Engineer: The target is a Protein NO VEIN C-terminal domain-containing protein from Bacillales, possibly just one domain of it: MDKRKKLLITAFYLAKFNEEAVRNLGYAGFREAFNKIGERLDYSPNSVKNRRDDFDPLFGHRAGWHQIELSKSNLEIVDSFDHLSEEALRAIVLDLLDEGSSIEPFSLFNVSKQAPTYTTRGVTGKKAEVFFMDWFAEHYPHDVLVDTRDLGCGYDFEVENSDRVFEVKGLSGDNGGVLFTDKEWTIAAEKQDNYHLVLVKECFSDEPTVEVYSNPHLKFNPKKQITTVINVNWGISSSDLNNKERD

The starting design is a 71-residue minibinder: SREEEKQRVRQEHRQFRDEFAAHIQRIKELAEGEGAGRVSDEEWERLFERKQRYQAEYDRLNSQLAALNRQ

Modelled complex:
């Protein structure tokens, strides 16, 4: 999904759900929201604010809002997302801001059937990553992990003086599927045996477990998940994960 | 030699990774404080354009190194 579309979806969410959105994203106020969202999406804070304000004709926040027409791009966002609950749209926005977050089962076409877990997607992923770093240090005390999570490179960690890279996916239980972004799956295909899927199961328990799968692109048969508007992702089912050899 | 070329690409990749990470950290620090409002829209744009250039080069080096490893 291109950078501008991510901004418009996030701006729409802020405009529609206002202070509730700011609170539920975990920000102290709109200034922090604009700064952090801008930093995450590569836009100035003013650009984030201005794109939020462009939706004012729908939400009545300012004088004269009845006379301002929405752009074609903004109308397209409204058509795609206005029917979503705050929880559903929040989950989409958190995914756009975090890119390659852990799996919480979510589909725009299935929102009405099951409410997603209230926990944010980033919490599971961050817990799993912290556990993996400790696990790696214990099992490979002479190797150094390099944190690449912020580089948008398709994996979370590199090993210094090595070609090995690691992508960490967390599960709250001992069973579930995982999602790869298109970037993550493309890099997995390129790096082959040097790319490792790390699955941290029961990541909130007292004793999480770690499973490592080298060359996951060769081992697994994900289903491509395309929404008409939002993301290309590659889901590996729990069934597929459970039937494959670990490394 | 091939191995010498691979080691040269690895060193370049590592150096660029470190520079890229430092630039990301600078953007984060500017976004954290009240100083974010003192950074002009044009300065933000230059910071993000540089980030995009770092990202493109890091992706290129990743692909180059992956190709050398496959052969």
């Amino acid at each position: 999904m291109d950078k501008r579309k991510k901004l418009l979806i996030t701006a729409f969410y802020l405009a529609k759900f206002n202070e509730e959105a700011v609170r539920n994203l975990g920000y102290a106020g709109f200034r922090e929201a604009f700064n952090k969202i801008g930093e995450r999406l590569d836009y100035s804070p003013n650009s984030v604010k201005n794109r939020r304000d462009d939706f004012d004709p729908l939400f009545g926040h300012r004088a004269g809002w009845h006379q301002i027409e929405l752009s074609k791009s903004n109308l397209e966002i409204v058509d795609s997302f206005d029917h979503l609950s705050e929880e559903a749209l929040r989950a989409i926005v958190l995914d756009l801001l975090d890119e390659g977050s852990s799996i919480e089962p979510f589909s725009l076409f299935n929102v009405s059937k099951q409410a997603p877990t209230y926990t944010t997607r980033g919490v599971t992923g961050k817990k799993a990553e912290v556990f993996f770093m400790d696990w790696f240090a214990e099992h490979y005390p002479h190797d150094v992990l390099v944190d690449t999570r912020d580089l948008g490179c398709g994996y979370d960690f590199e090993v210094e003086n090595s070609d090995r890279v690691f992508e960490v996916k967390g599960l709250s239980g001992d069973n579930g599927g995982v999602l790869f972004t298109d970037k993550e799956w493309t890099i997995a295909a390129e790096k082959q045996d040097n790319y490792h899927l790390v699955l941290v199961k029961e990541c909130f328990s007292d004793e999480p477990t770690v499973e490592v799968y080298s060359n996951p692109h060769l081992k697994f048969n994900p289903k491509k998940q395309i929404t008409t508007v939002i993301n290309v992702n590659w889901g590996i089912s729990s069934s597929d994960l459970n039937n494959k050899e670990r490394d | 030699s091939r191995e010498e070329e691979k080691q040269r690409v690895r060193q370049e990749h590592r150096q660029f990774r470190d520079e890229f990470a430092a630039h990301i950290q600078r953007i984060k620090e500017l976004a954290e404080g009240e100083g974010a409002g003192r950074v002009s829209d044009e300065e933000w744009e230059r910071l993000f354009e540089r980030k995009q250039r770092y990202q493109a080069e890091y992706d290129r080096l990743n692909s180059q190194l992956a190709a050398l490893n496959r052969q």

Where do they meet?

Analyst: Two binder helices cover a highly charged surface. Helix 1 offers Arg10, Arg14, Arg17 and Lys28 to the target's acidic Asp150, Glu158, Glu160 and Asp163. Binder Phe20 and Tyr58 rest against target Leu151, and helix 2 runs past target Lys183, Glu190 and Lys191. However believable, all these structures and binding effects are computed, not measured.

Engineer: What does R17Q/A31L do as a first step?

Analyst: It underperforms the start in silico by a wide margin. Arg17, on helix 1, lies against target Val146 and Thr148 and forms salt bridges with Glu158 and Glu160, while binder Ala31 has no lasting contact. The variant cannot be placed reliably, so its contacts are unknown. Losing the positive charge is a likely cause, though the mutations are not separated.

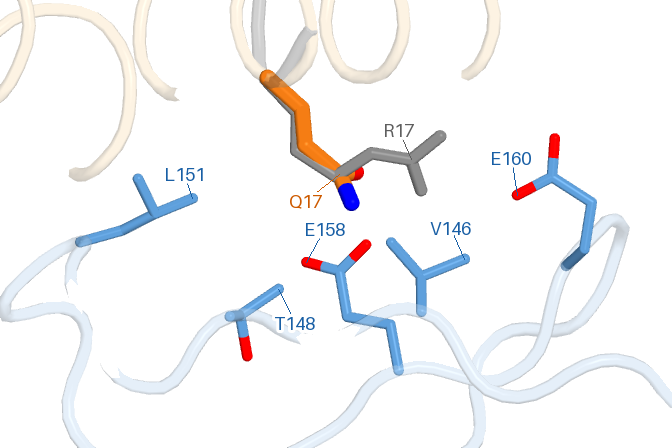
R17Q is overlaid on the earlier pose, with the old side chain gray, the new one orange, and target residues including Val146, Glu158 and Glu160 blue. The close-ups each come from a single predicted structure, whose polar contacts are dashed; a bond that most other predictions lack is treated as absent in the text.

Engineer: And N62D/A66S, on helix 2?

Analyst: The modelled interaction gets stronger, and this becomes the working design. Binder Asn62 hydrogen-bonds to target Tyr155 and Lys191; aspartate keeps the tyrosine bond, packs against that ring and forms a salt bridge with the lysine. Ser66 retains alanine's contact with target Glu190 and adds a hydrogen bond to Lys191. Better pairing with that lysine may outweigh the bond from binder Tyr58 to target Glu158, lost as the pose shifts.

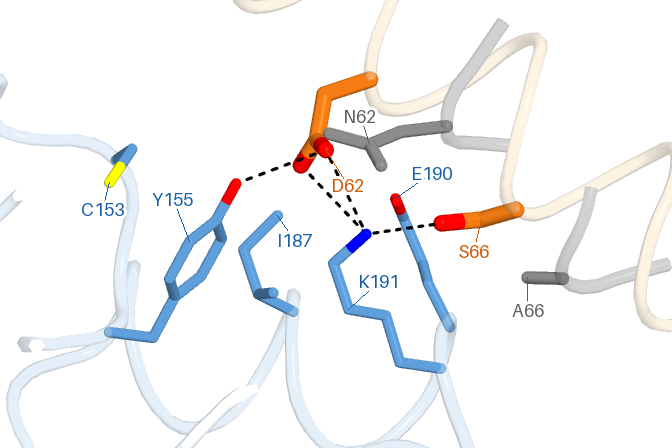
N62D/A66S is shown with target Tyr155, Glu190 and Lys191.

Engineer: How does R10L/F48T compare with that?

Analyst: Predicted affinity is essentially unchanged, so the working design stays. Leucine gives up Arg10's salt bridge to target Asp163, and binder position 48 has no consistent contact either way. That bridge appears dispensable here.

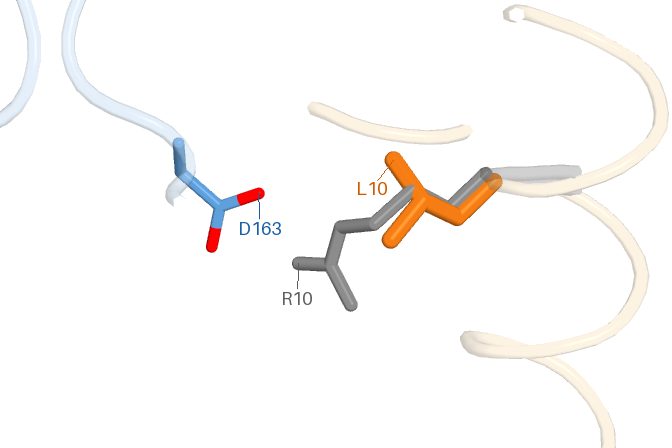
R10L is shown beside target Asp163.

Engineer: What about H13N/D59N?

Analyst: This is expected to be a much weaker binder and is dropped. Binder His13 only grazes target Tyr155 and Glu158, and asparagine loses even that. On helix 2, Asp59's salt bridge to target Lys183 fades to a faint contact. The binder shifts and its Arg14 finds new partners, without rescuing it. I suspect the missing charge at 59, but either mutation could contribute.

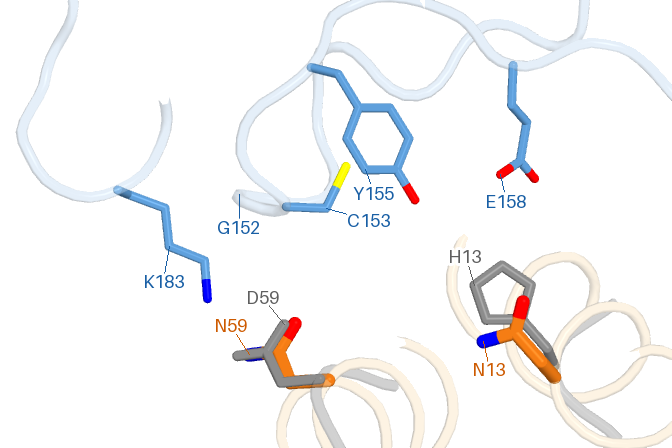
H13N/D59N appears with target Tyr155, Glu158 and Lys183.

Engineer: What happens with R14M/L65N?

Analyst: The pair is expected to reduce affinity and is not kept. In the working design, Arg14 merely brushes target Glu160 and Asn161, as does methionine. Asn65 gains a hydrogen bond to target Asp163, which leucine hardly reaches, and the pose moves. These contacts do not explain the loss, though removing a positive charge near acidic residues might.

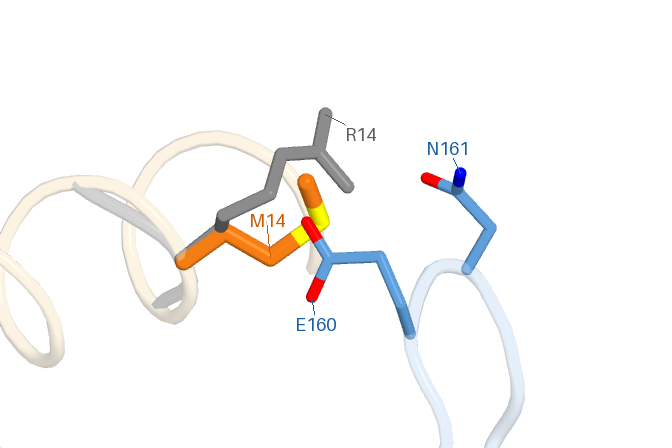
R14M is shown near target Glu160 and Asn161, with the old binder overlaid on the new pose.

Engineer: And Y58F/S63R?

Analyst: It outperforms the working design in silico and replaces it. Phe58 preserves the packing against target Cys153, without the hydrogen bond that Tyr58 by now makes to target Tyr155. At binder position 63, serine's hydrogen bond to target Glu190 becomes a salt bridge with packing, in an adjusted pose. Arginine's reach and charge plausibly suit that glutamate, although the credit cannot be divided.

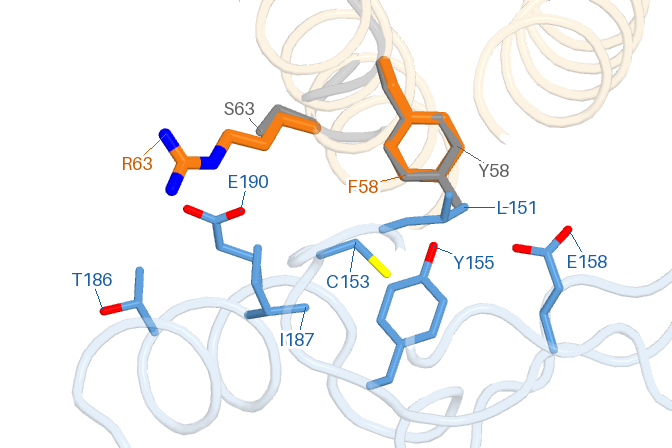
Y58F/S63R is drawn with target residues including Cys153, Tyr155 and Glu190.

Engineer: What comes of A21Y/K28Y, on helix 1?

Analyst: The modelled interaction gets far weaker, so neither is retained. Tyr21 packs against target Leu151, which alanine only skims, but Tyr28 scarcely reaches target Asp150, lysine's salt-bridge partner. A new bridge from binder Lys6 to target Asp163 does not compensate. The lost charge pair may be responsible, or the rings may fit poorly.

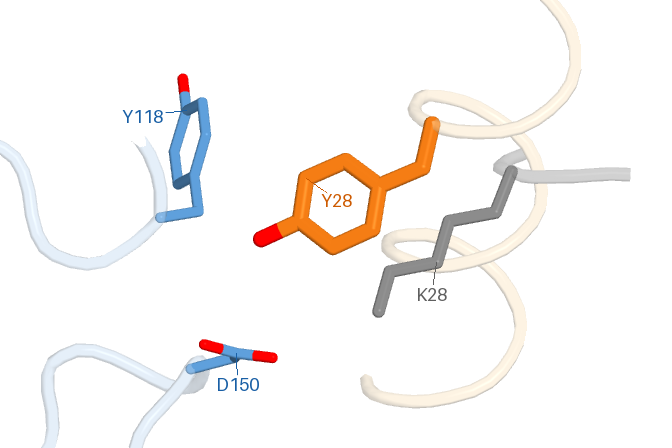
K28Y is shown with target Tyr118 and Asp150.

Engineer: How does R10G/D59E fare?

Analyst: It underperforms heavily in silico and is set aside. Gly10 loses the bridge to target Asp163, though binder Lys6 picks one up. Glu59 still pairs with target Lys183, but the pose changes: binder Gln55 loses its hydrogen bond to the target's Leu151 backbone, and Asp62 its packing on target Tyr155. Since leucine is tolerated at 10, glycine's tendency to loosen helices or glutamate's extra length seems a likelier cause than the lost arginine bridge.

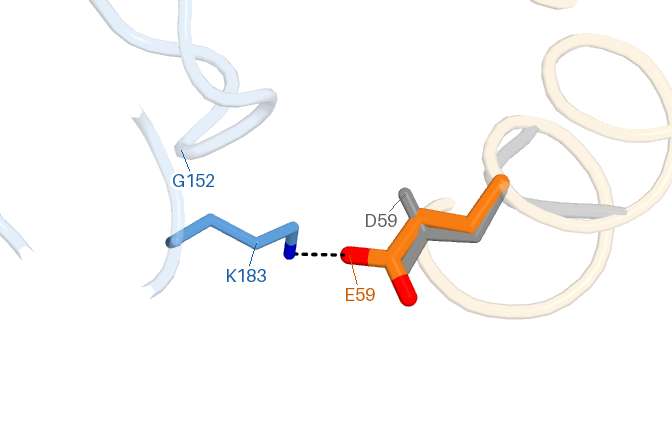
D59E appears with target Gly152 and Lys183, with the old binder superimposed on the new pose.

Engineer: What does R63K/L65V give?

Analyst: A weaker binder is expected, and the working design stands. Lys63 makes only glancing contact with target Glu190, where arginine both packs and pairs. Val65, like leucine, hardly meets target Asp163. Positive charge alone may be insufficient at 63, though valine is also a poorer helix former.

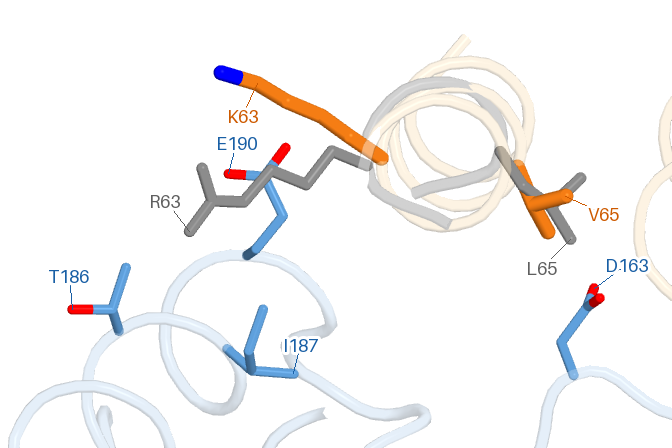
R63K/L65V is shown with target residues including Asp163 and Glu190.

Engineer: And D59E/L65R?

Analyst: This step is expected to reduce affinity, so it is not adopted. Arg65 turns leucine's marginal contact into salt bridges with target Glu158 and Asp163 and a bond to the Ser162 backbone, but sits near the like-charged Lys191. Glu59 keeps its bridge to target Lys183, yet the pose shifts and binder Arg63 stops packing on target Glu190. Binder Gln55 again loses its bond to target Leu151. That recurrence suggests glutamate is too long at 59.

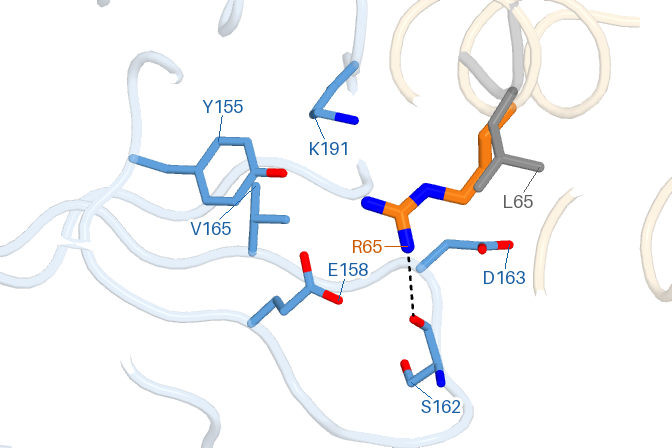
L65R is drawn among target Glu158, Ser162, Asp163 and Lys191.

Engineer: What about D62N/S66A, which restores the starting residues there?

Analyst: The modelled interaction gets weaker, so Asp62 and Ser66 remain. Asn62 offers target Lys191 a hydrogen bond in place of a salt bridge, and Ala66 offers packing in place of a hydrogen bond. With the shift in pose, binder Arg63 also loses its bridge to target Glu190. This supports the value of the pair, without separating its members.

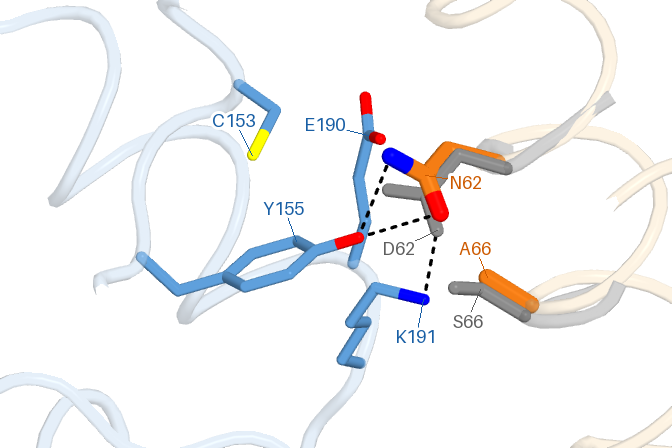
D62N/S66A appears with target Tyr155, Glu190 and Lys191, with the old binder placed on the new pose.

Engineer: How does S1G/H13R do?

Analyst: It is expected to enhance affinity and becomes the working design. Binder position 1, in the terminal loop, makes no stable contact before or after. Where His13 only grazes, Arg13 hydrogen-bonds to target Tyr155 and forms a salt bridge with Glu158 as the binder repositions. Those contacts probably explain the gain, despite the nearby positive charge of target Lys191, although H13R is not seen alone.

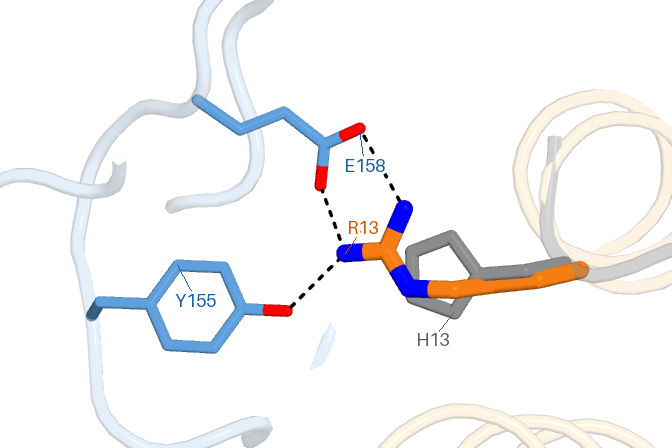
H13R is shown with target Tyr155 and Glu158, with the old binder aligned to the new pose.

Engineer: And R14K/E49A?

Analyst: It performs about equally in silico and is not carried forward. Binder Arg14 now pairs with target Glu160, and lysine does the same. Binder position 49 has no persistent contact in either form. Either positive side chain seems adequate at 14.

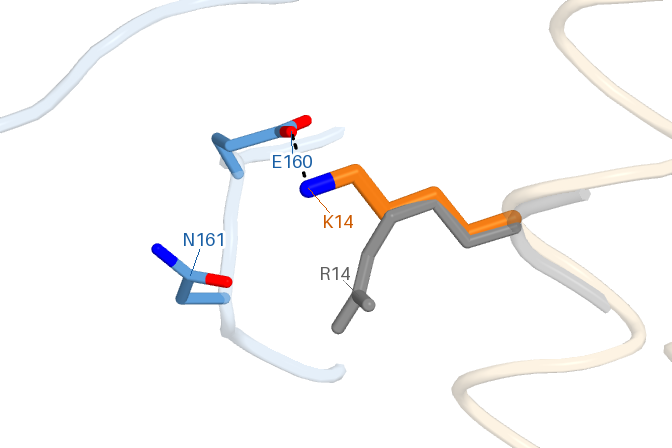
R14K is shown beside target Glu160 and Asn161.

Engineer: What follows from R10H/S66D?

Analyst: The variant underperforms in silico and is discarded. His10 trades the bridge to target Asp163 for a light touch, while binder Lys6 gains one. Asp66 forms a salt bridge with target Lys191 where serine hydrogen-bonds, but puts negative charge beside Glu190. Binder Asp62 also loses its bond to target Tyr155. Neutral serine may be better suited to a spot between opposite charges.

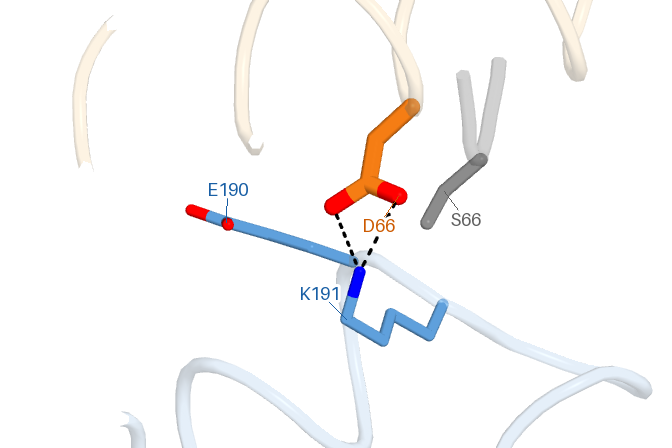
S66D is drawn with target Glu190 and Lys191.

Engineer: What about R63Y/L65F?

Analyst: A far weaker binder is expected, so the working design is unchanged. Tyr63 still lies against target Glu190 but cannot form arginine's salt bridge. Phe65 packs on target Asp163 more than leucine does, yet a nonpolar ring is a poor partner for a carboxylate. The pose moves, and binder Asp62 loses its bond to target Tyr155. Aromatic bulk seems a poor substitute for charge pairing here.

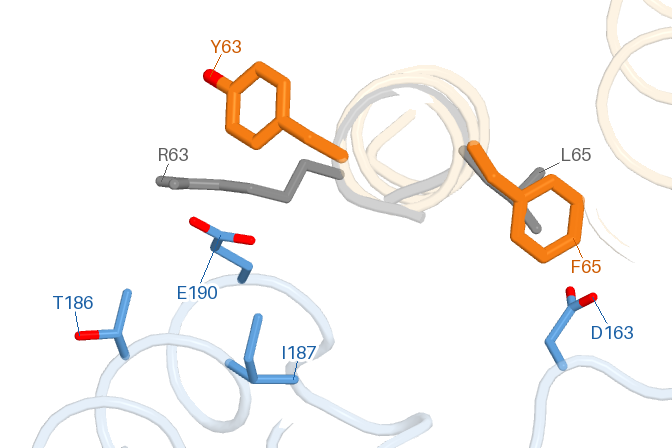
R63Y/L65F is shown with target residues including Asp163 and Glu190.

Engineer: Which design is best overall?

Analyst: The one carrying S1G/H13R/Y58F/N62D/S63R/A66S, which far outperforms the start in silico and has a confidently predicted interface: GREEEKQRVRQERRQFRDEFAAHIQRIKELAEGEGAGRVSDEEWERLFERKQRYQAEFDRLDRQLSALNRQ

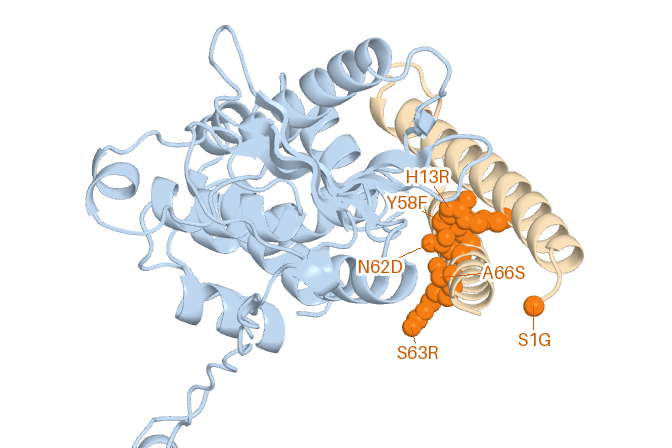
The final complex shows the target in pale blue and the binder in pale orange, with side chains that differ from the start as orange spheres.

Engineer: So what does this target want from a binder?

Analyst: The predictions favor positive side chains along helix 1: Arg13 and Arg17 at target Glu158, arginine or lysine at 14 for target Glu160, and Lys28 for target Asp150. On helix 2 they favor Asp59 for target Lys183, Asp62 with a small, neutral Ser66 for target Lys191, and Arg63 for target Glu190. Between these charges, binder Phe20, Ile24 and Phe58 cover the target's Leu151 and Cys153, while binder Gln55 bonds to the neighboring target backbone.

They disfavor neutralizing binder positions 17, 28 or 59, lengthening 59, replacing Arg63, an acid at 66 and glycine at 10. No variant with a change at 65 comes out ahead, even with added contacts. Because the mutations all come in pairs, each preference is an inference, but together they point to matching both charge and reach while preserving the surrounding contacts.